Side-chain changes in a minibinder against a DUF3310 domain-containing protein

The mostly helical site on this DUF3310 domain-containing protein sets aromatic rings and small nonpolar side chains among glutamates and lysines. A binder must cover the nonpolar surface while accommodating charged groups that are costly to take out of water. All structures here are computed, and each effect described comes from a computational assessment of the predicted interface, with nothing measured.

Target sequence: MTDNVNHPKHYTQGGVECIDALAAATINLQGLDAVCTANAIKYLWRWGQKNGVEDLKKARWYIDKLVKENEVVEDKTQAEEKQFFMTAVHYNLNMWRDSGDVDYLYKAIAYIKAQIGVEEKEA

Starting binder sequence: MSEKVFFQLMSLFDAMIENGIDPALAMILIRKAIVAFNEVEKDPDVSIDDKLDEIEEEVNKLTDDPDIREKFKDVKEELRRIFKENR

Backbone model:
Amino acid sequence: MTDNVNHPKHYTQGGVECIDALAAATINLQGLDAVCTANAIKYLWRWGQKNGVEDLKKARWYIDKLVKENEVVEDKTQAEEKQFFMTAVHYNLNMWRDSGDVDYLYKAIAYIKAQIGVEEKEA
Amino acid sequence: MSEKVFFQLMSLFDAMIENGIDPALAMILIRKAIVAFNEVEKDPDVSIDDKLDEIEEEVNKLTDDPDIREKFKDVKEELRRIFKENR
């Protein structure tokens, strides 16, 4: 194992070899994520010296694959919609527990009924 | 969303229930309001009034009940206040 980690090299064209960049970028990735990331980096590394635009197209394909496979089904707004419901239920149940005012319990039930109704329409 | 906006939307939901709006419809309205507010907050060129008109159009697709459509006028005004206050 070389000691190149402790002695950074200064080159007119860089100082990092592609294989070391691939290792660093994929160290916490597995499977298809690691493969696609490594290939994308490889094509971006060499495109100006090798196949030009064709290598850019190849890199784009692997990046698009990563995006497609890792897109979250729920976006931030959808998460906020779920958080609103959960927070409102918990708030009203806590207010009922702390005050004994049954109106808070009825409000919590209304949120639960509302969410059930929405989920039935979406099913 | 901020704690302030959360409580304003919770109060609006509570008011809708007190005024006889169906709970599922009220929650759908709140969800559409969250979407609209995120768009308004993100881009100062987005018109609050245009977004509220879009929500009203969606409500009209969800119900033919003229009483609900009339009640939405008050909801729309409260949403306008919430959006302007928190933009």
């Amino acid at each position: 194992m070389t000691d190149n980690v402790n002695h950074p090299k200064h080159y007119t064209q860089g100082g990092v070899e592609c294989i070391d960049a691939l290792a660093a970028a994929t160290i916490n990735l597995q499977g298809l994520d690691a493969v696609c990331t490594a290939n994308a980096i490889k094509y971006l590394w060499r495109w100006g010296q090798k196949n030009g635009v064709e290598d850019l197209k190849k890199a784009r394909w692997y990046i698009d694959k990563l995006v497609k496979e890792n897109e979250v089904v729920e976006d931030k707004t959808q998460a906020e919609e779920k958080q609103f419901f959960m927070t409102a239920v918990h708030y009203n149940l806590n207010m009922w527990r702390d005050s004994g005012d049954v109106d808070y319990l009825y409000k919590a039930i209304a949120y639960i009924k509302a969410q059930i109704g929405v989920e039935e329409k979406e099913a | 969303m901020s704690e302030k906006v959360f409580f304003q939307l919770m109060s609006l939901f509570d008011a809708m229930i007190e005024n006889g709006i169906d709970p599922a419809l009220a929650m759908i309205l709140i969800r559409k309001a969250i979407v609209a507010f995120n768009e308004v907050e993100k881009d100062p060129d987005v018109s609050i009034d245009d977004k509220l008109d879009e929500i009203e159009e969606e409500v009209n697709k969800l119900t033919d009940d003229p009483d609900i459509r009339e009640k939405f006028k008050d909801v729309k005004e409260e949403l306008r206040r919430i959006f302007k206050e928190n933009r």

The 87-residue binder meets the target mainly through its first two helices. Each mutant is compared with the baseline, meaning the best design up to that point, which is initially the starting sequence. All changes are made in the binder.

P23I is expected to reduce affinity. In the baseline, this proline in helix 2 rests against target A114. The mutant cannot be placed reliably on the target, so its contacts are unknown. A branched isoleucine may fit poorly where the compact ring sits, or the backbone may benefit from the restraint that proline imposes.

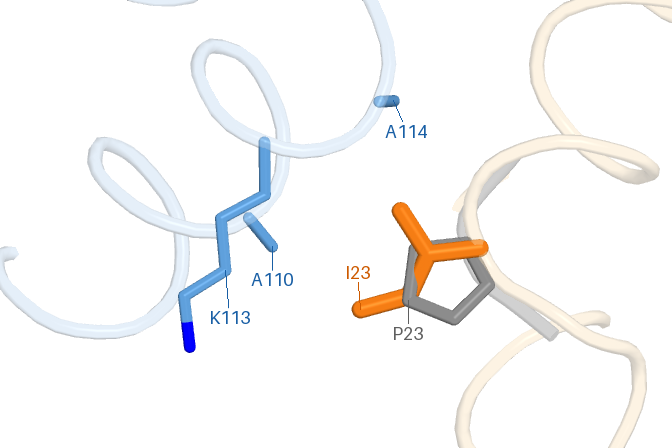
P23I is shown with the old side chain in gray, the new one in orange, and target A110, K113 and A114 in blue. Only one of the repeated predictions is pictured each time, with dashes for its possible hydrogen bonds; some don't hold up in repeat predictions, and the text doesn't count them.

Lower affinity is also expected for F13Y. The phenylalanine, in helix 1, lies against target A110, Y111 and A114, and the mutant yields no dependable binding geometry. Tyrosine adds only a hydroxyl, so a reasonable inference is that this largely nonpolar patch lacks either room or a hydrogen-bond partner for it.

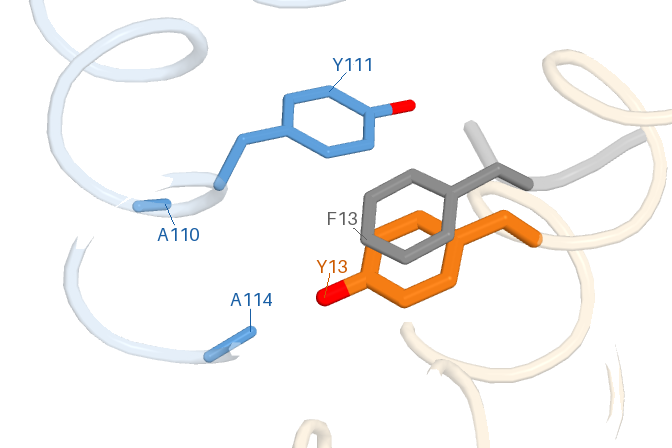
F13Y is shown with target A110, Y111 and A114.

The I34E mutant is predicted to have reduced affinity. From helix 2, the isoleucine contacts target E81 and F84. Where the glutamate would sit is uncertain, because the mutant complex is not modelled with confidence. It probably gives up nonpolar contact with the ring while bringing negative charge toward an already acidic surface.

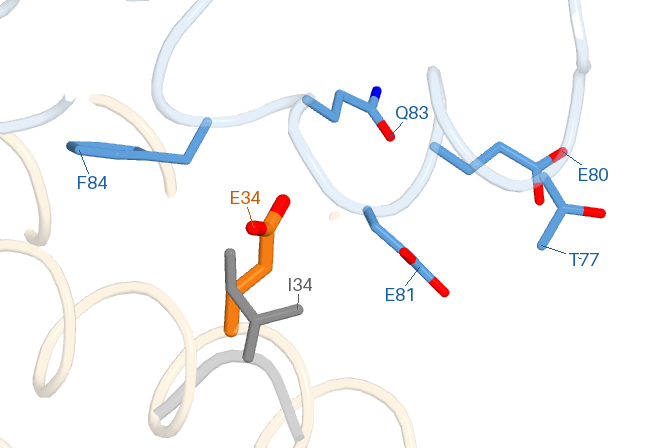
I34E is shown with target T77, E80, E81, Q83 and F84.

L9F is expected to leave affinity essentially unchanged. Both leucine and phenylalanine at this helix 1 position lean on target F84, and the larger ring finds no additional partner. Elsewhere, the salt bridge from binder R31 to target E122 is lost without an evident net cost. The baseline keeps leucine.

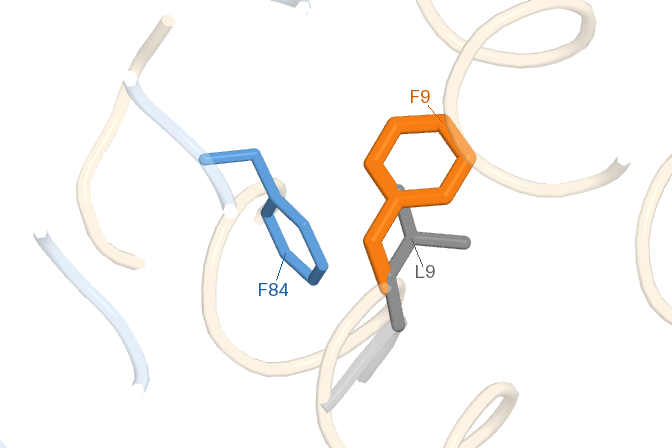
L9F is shown beside target F84.

With M1H, a reduction in affinity is expected. The methionine, in the loop at the binder's N terminus, touches target F84 and hydrogen bonds through its backbone to target E80. No trustworthy arrangement emerges for the mutant. Histidine has the same backbone groups, so its more polar, less flexible side chain is the likelier cause.

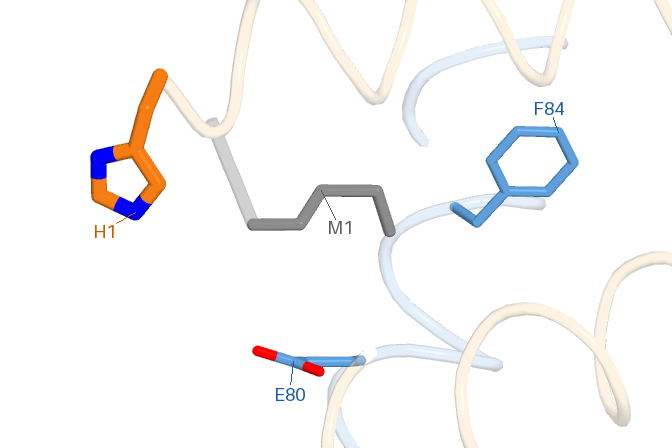
M1H is shown with target E80 and F84, with the mutant laid onto the earlier design's pose.

D45N has no appreciable effect on predicted affinity. Neither aspartate nor asparagine at this loop position makes a persistent contact with the target, which is consistent with the charge mattering little. The starting sequence remains the baseline.

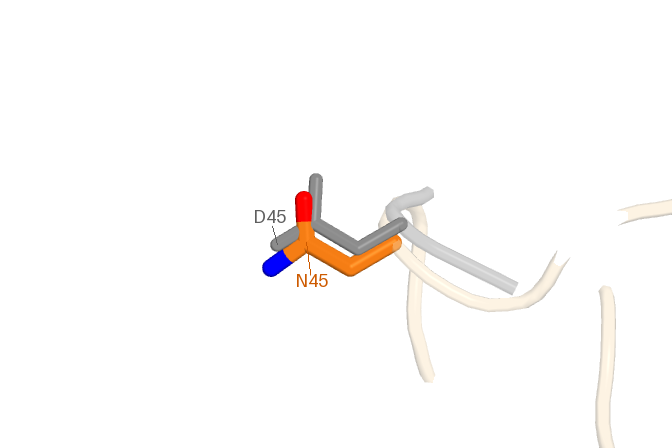
D45N is shown with no target residue close enough to be drawn.

V35A is expected to enhance affinity greatly. The valine in helix 2 presses against target T77, whereas alanine only grazes it, and farther along the helix binder K42 gains a hydrogen bond to target N70. Removing nonpolar contact usually carries a cost, but a side chain at a tight junction can also hold two helices apart. The smaller residue may let helix 2 settle more comfortably against the target. V35A becomes the baseline.

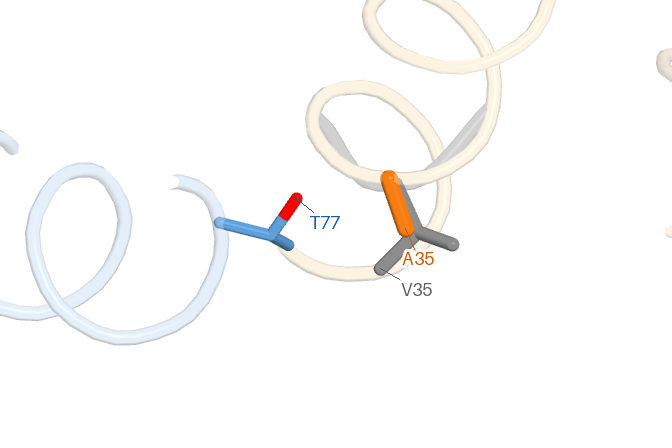
V35A is shown with target T77, with the old binder laid onto the new pose.

For A35L, the expected result is a large reduction in affinity. Where alanine brushes target T77, leucine reaches target E81, and neighboring contacts rearrange. Binder R31 loses a salt bridge to target E81 and its contact with target V118, although it gains a hydrogen bond to target Q115. Binder N38 loses its hydrogen bond to target T77. Since both valine and leucine fare much worse than alanine, bulk here appears to disturb the fit of the surrounding helix. Alanine is retained.

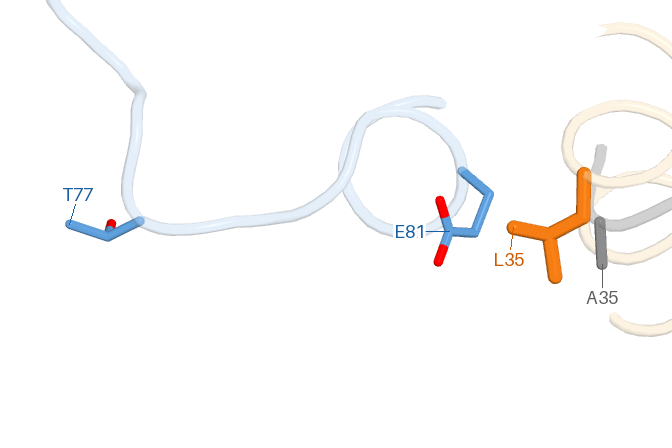
A35L is shown with target T77 and E81.

K42Q is expected to preserve affinity. The lysine, late in helix 2, hydrogen bonds to target N70 and lies against target V73, while glutamine keeps only a glancing contact with V73. That hydrogen bond thus seems dispensable and is unlikely to explain the benefit of V35A by itself. The change is not adopted.

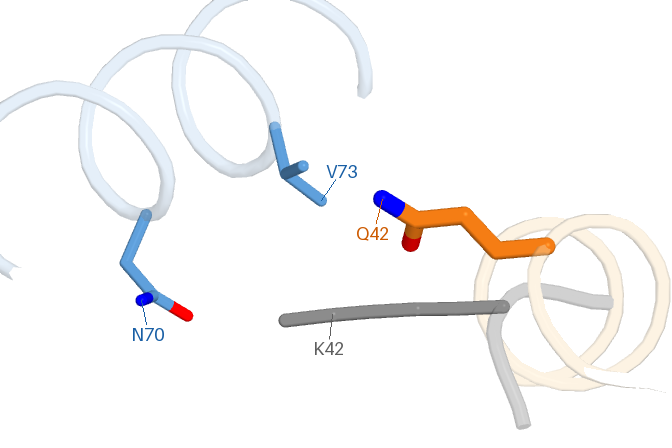
K42Q is shown with target N70 and V73.

Enhanced affinity is expected from F37K. The phenylalanine in helix 2 has no lasting partner on the target, whereas lysine forms a salt bridge with target E80, despite approaching the like charge of target K76. Binder R31 also gains a hydrogen bond to target Q115, and binder N38 comes against target K76. Contacts of binder M10 with target F84 and of binder M27 with target Y111 are lost. The new charge pair plausibly outweighs these losses and the nearby repulsion. The baseline is now V35A/F37K.

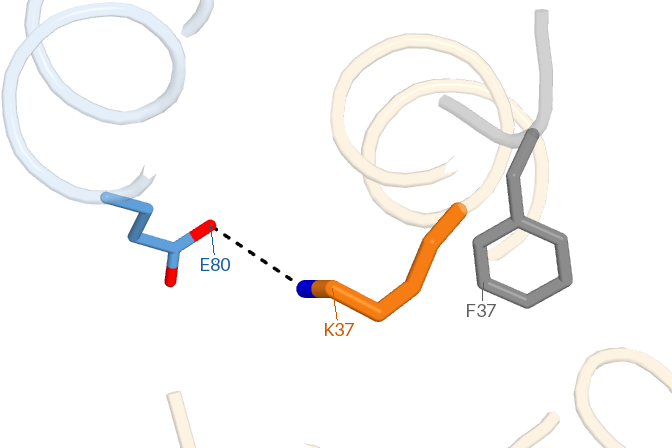
F37K is shown with target E80.

On this baseline, D45N is expected to make little difference to affinity. The loop aspartate now touches target Q30, and asparagine keeps that contact while adding a hydrogen bond to the same residue. Such a bond at the edge of an interface may merely replace one made with water. Aspartate stays.

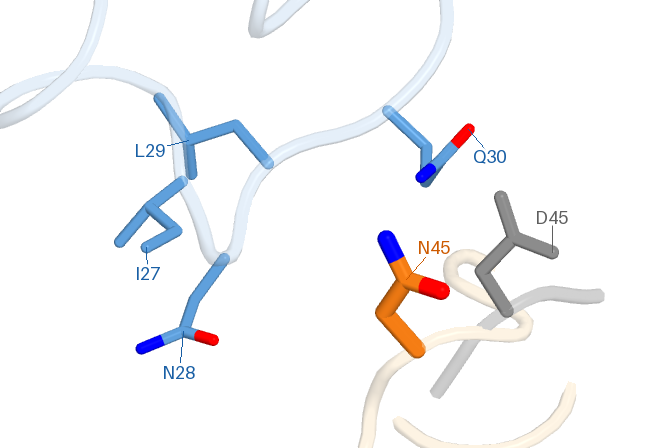
D45N is shown with target I27, N28, L29 and Q30.

Predicted affinity holds steady with K42T. In the current baseline, the lysine forms a salt bridge with target D33 as well as its hydrogen bond to target N70 and its contact with target V73. Threonine maintains none of these. As with glutamine, the result suggests that these peripheral interactions contribute little overall, and the baseline is unchanged.

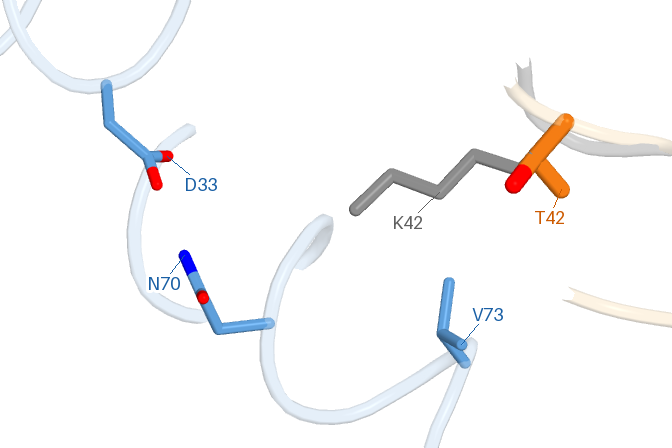
K42T is shown with target D33, N70 and V73.

N38V is expected to be neutral for affinity. The asparagine in helix 2 hydrogen bonds to target T77 and E80 and touches target K76, whereas valine makes nonpolar contact with target V73 and K76. The hydrogen bonds from the binder M1 backbone to target E80 and from binder R31 to target Q115 also disappear. One like-charge pairing, binder K37 with target K76, gives way to another, binder E41 with target E80. Gains and losses may roughly cancel, and asparagine is kept.

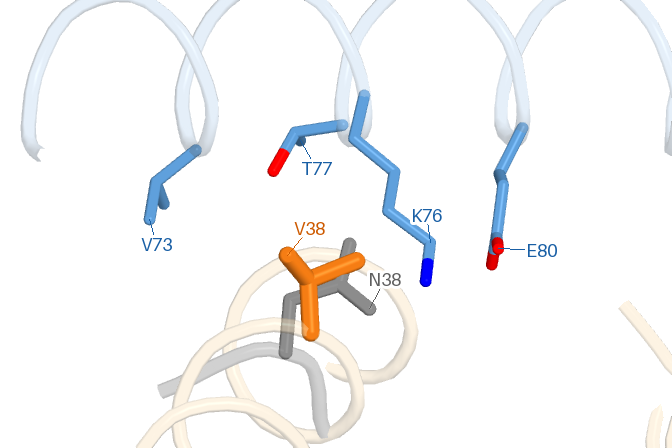
N38V is shown with target V73, K76, T77 and E80.

No clear shift in affinity is expected from I17V. The isoleucine in helix 1 only skims target A110, and the shorter valine makes no consistent contact. There seems to be little interaction to lose, and the change is not carried forward.

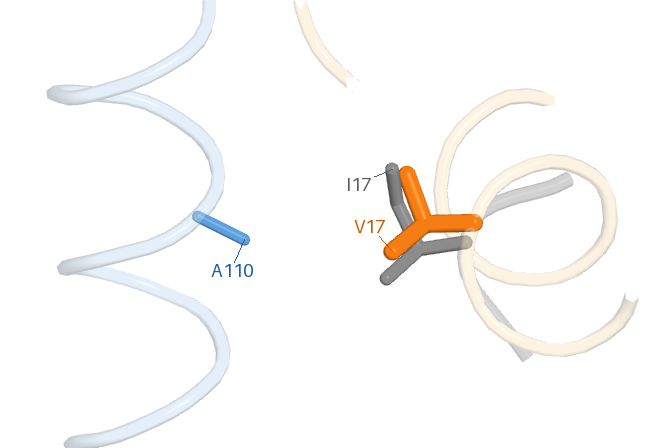
I17V is shown with target A110.

K37E is expected to reduce affinity sharply. The salt bridge to target E80 is lost, and glutamate finds no stable partner, even though target K76 lies near the lysine it replaces. Binder M1 and M10 gain contact with target F84 while losing side-by-side contact with target E80 and Y111, respectively. Binder F13 parts from target A110, and binder A24 meets target K121. Repulsion from target E80 may shift the binder, a reading that fits the preference for lysine over both neutral phenylalanine and acidic glutamate. Lysine remains.

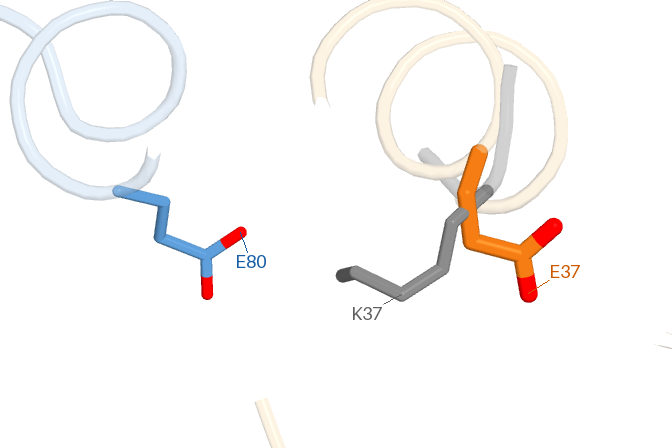
K37E is shown with target E80.

The D67E mutant is expected to match the baseline in affinity. This position lies in helix 4, where neither acid engages the target. Lengthening the side chain while keeping its charge presumably leaves the interface undisturbed, and aspartate is retained.

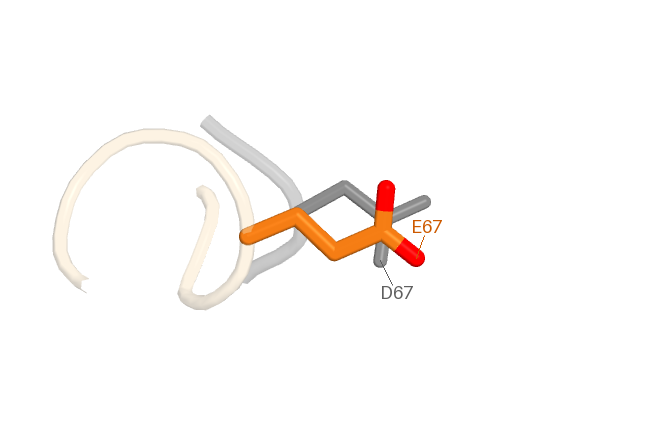
D67E is shown with no target residue near enough to be drawn.

D43S leaves expected affinity about where it is. The loop aspartate lightly touches target Q30 and G31, and serine keeps only the faint contact with Q30. The hydrogen bond from binder R31 to target Q115 is also lost, apparently at little cost. The baseline stands.

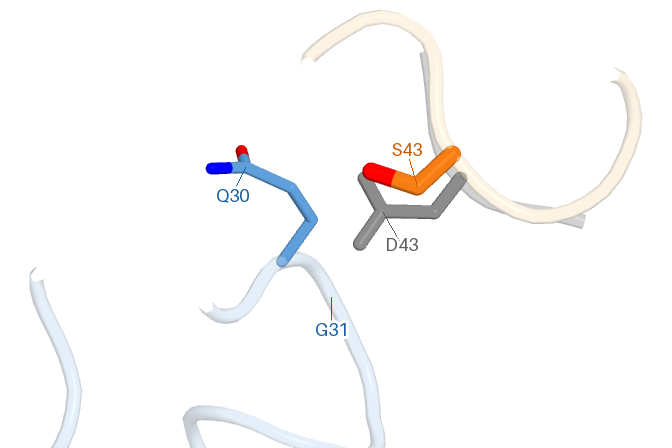
D43S is shown with target Q30 and G31.

The best design overall is V35A/F37K. Its interface is modelled with confidence, and its affinity is expected to be greatly enhanced over that of the starting binder.

Final binder sequence: MSEKVFFQLMSLFDAMIENGIDPALAMILIRKAIAAKNEVEKDPDVSIDDKLDEIEEEVNKLTDDPDIREKFKDVKEELRRIFKENR

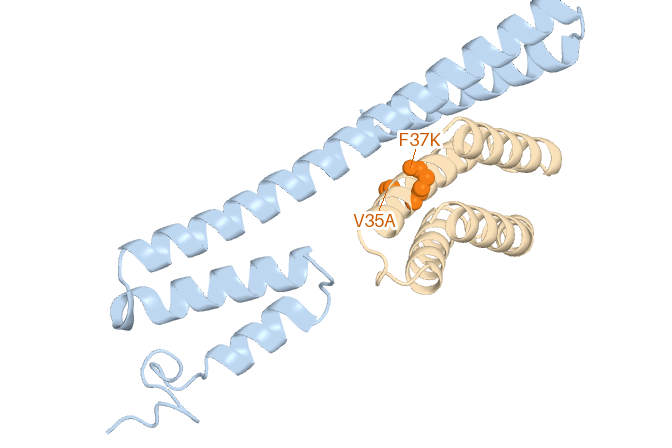
The whole final complex is shown with the target in pale blue, the binder in pale orange, and the side chains that differ from the start as orange spheres.

The predictions favor a binder that covers the target's nonpolar surface with two closely fitted helices. Binder F6, F7, L9, M10, M27 and I30 cover the region around target F84, A88 and Y91, while binder F13 and P23 meet the patch around target A114. Among the residues compared, the binder does best with phenylalanine at 13, proline at 23, isoleucine at 34 and methionine at 1, and position 9 accepts leucine or phenylalanine. At the rim, binder D14, R31 and E41 pair with target K107, E122 and K76, respectively, although no mutant changes these residues directly.

The predicted gains come from a small side chain at binder position 35, facing target T77, and a positive one at 37, within reach of target E80. The changes tried at binder positions 17, 38, 42, 43, 45 and 67 make little difference, even where hydrogen bonds come or go. The predictions argue against bulk at 35, acidic residues at 34 or 37, a hydroxyl on the ring at 13, isoleucine at 23 and histidine at 1.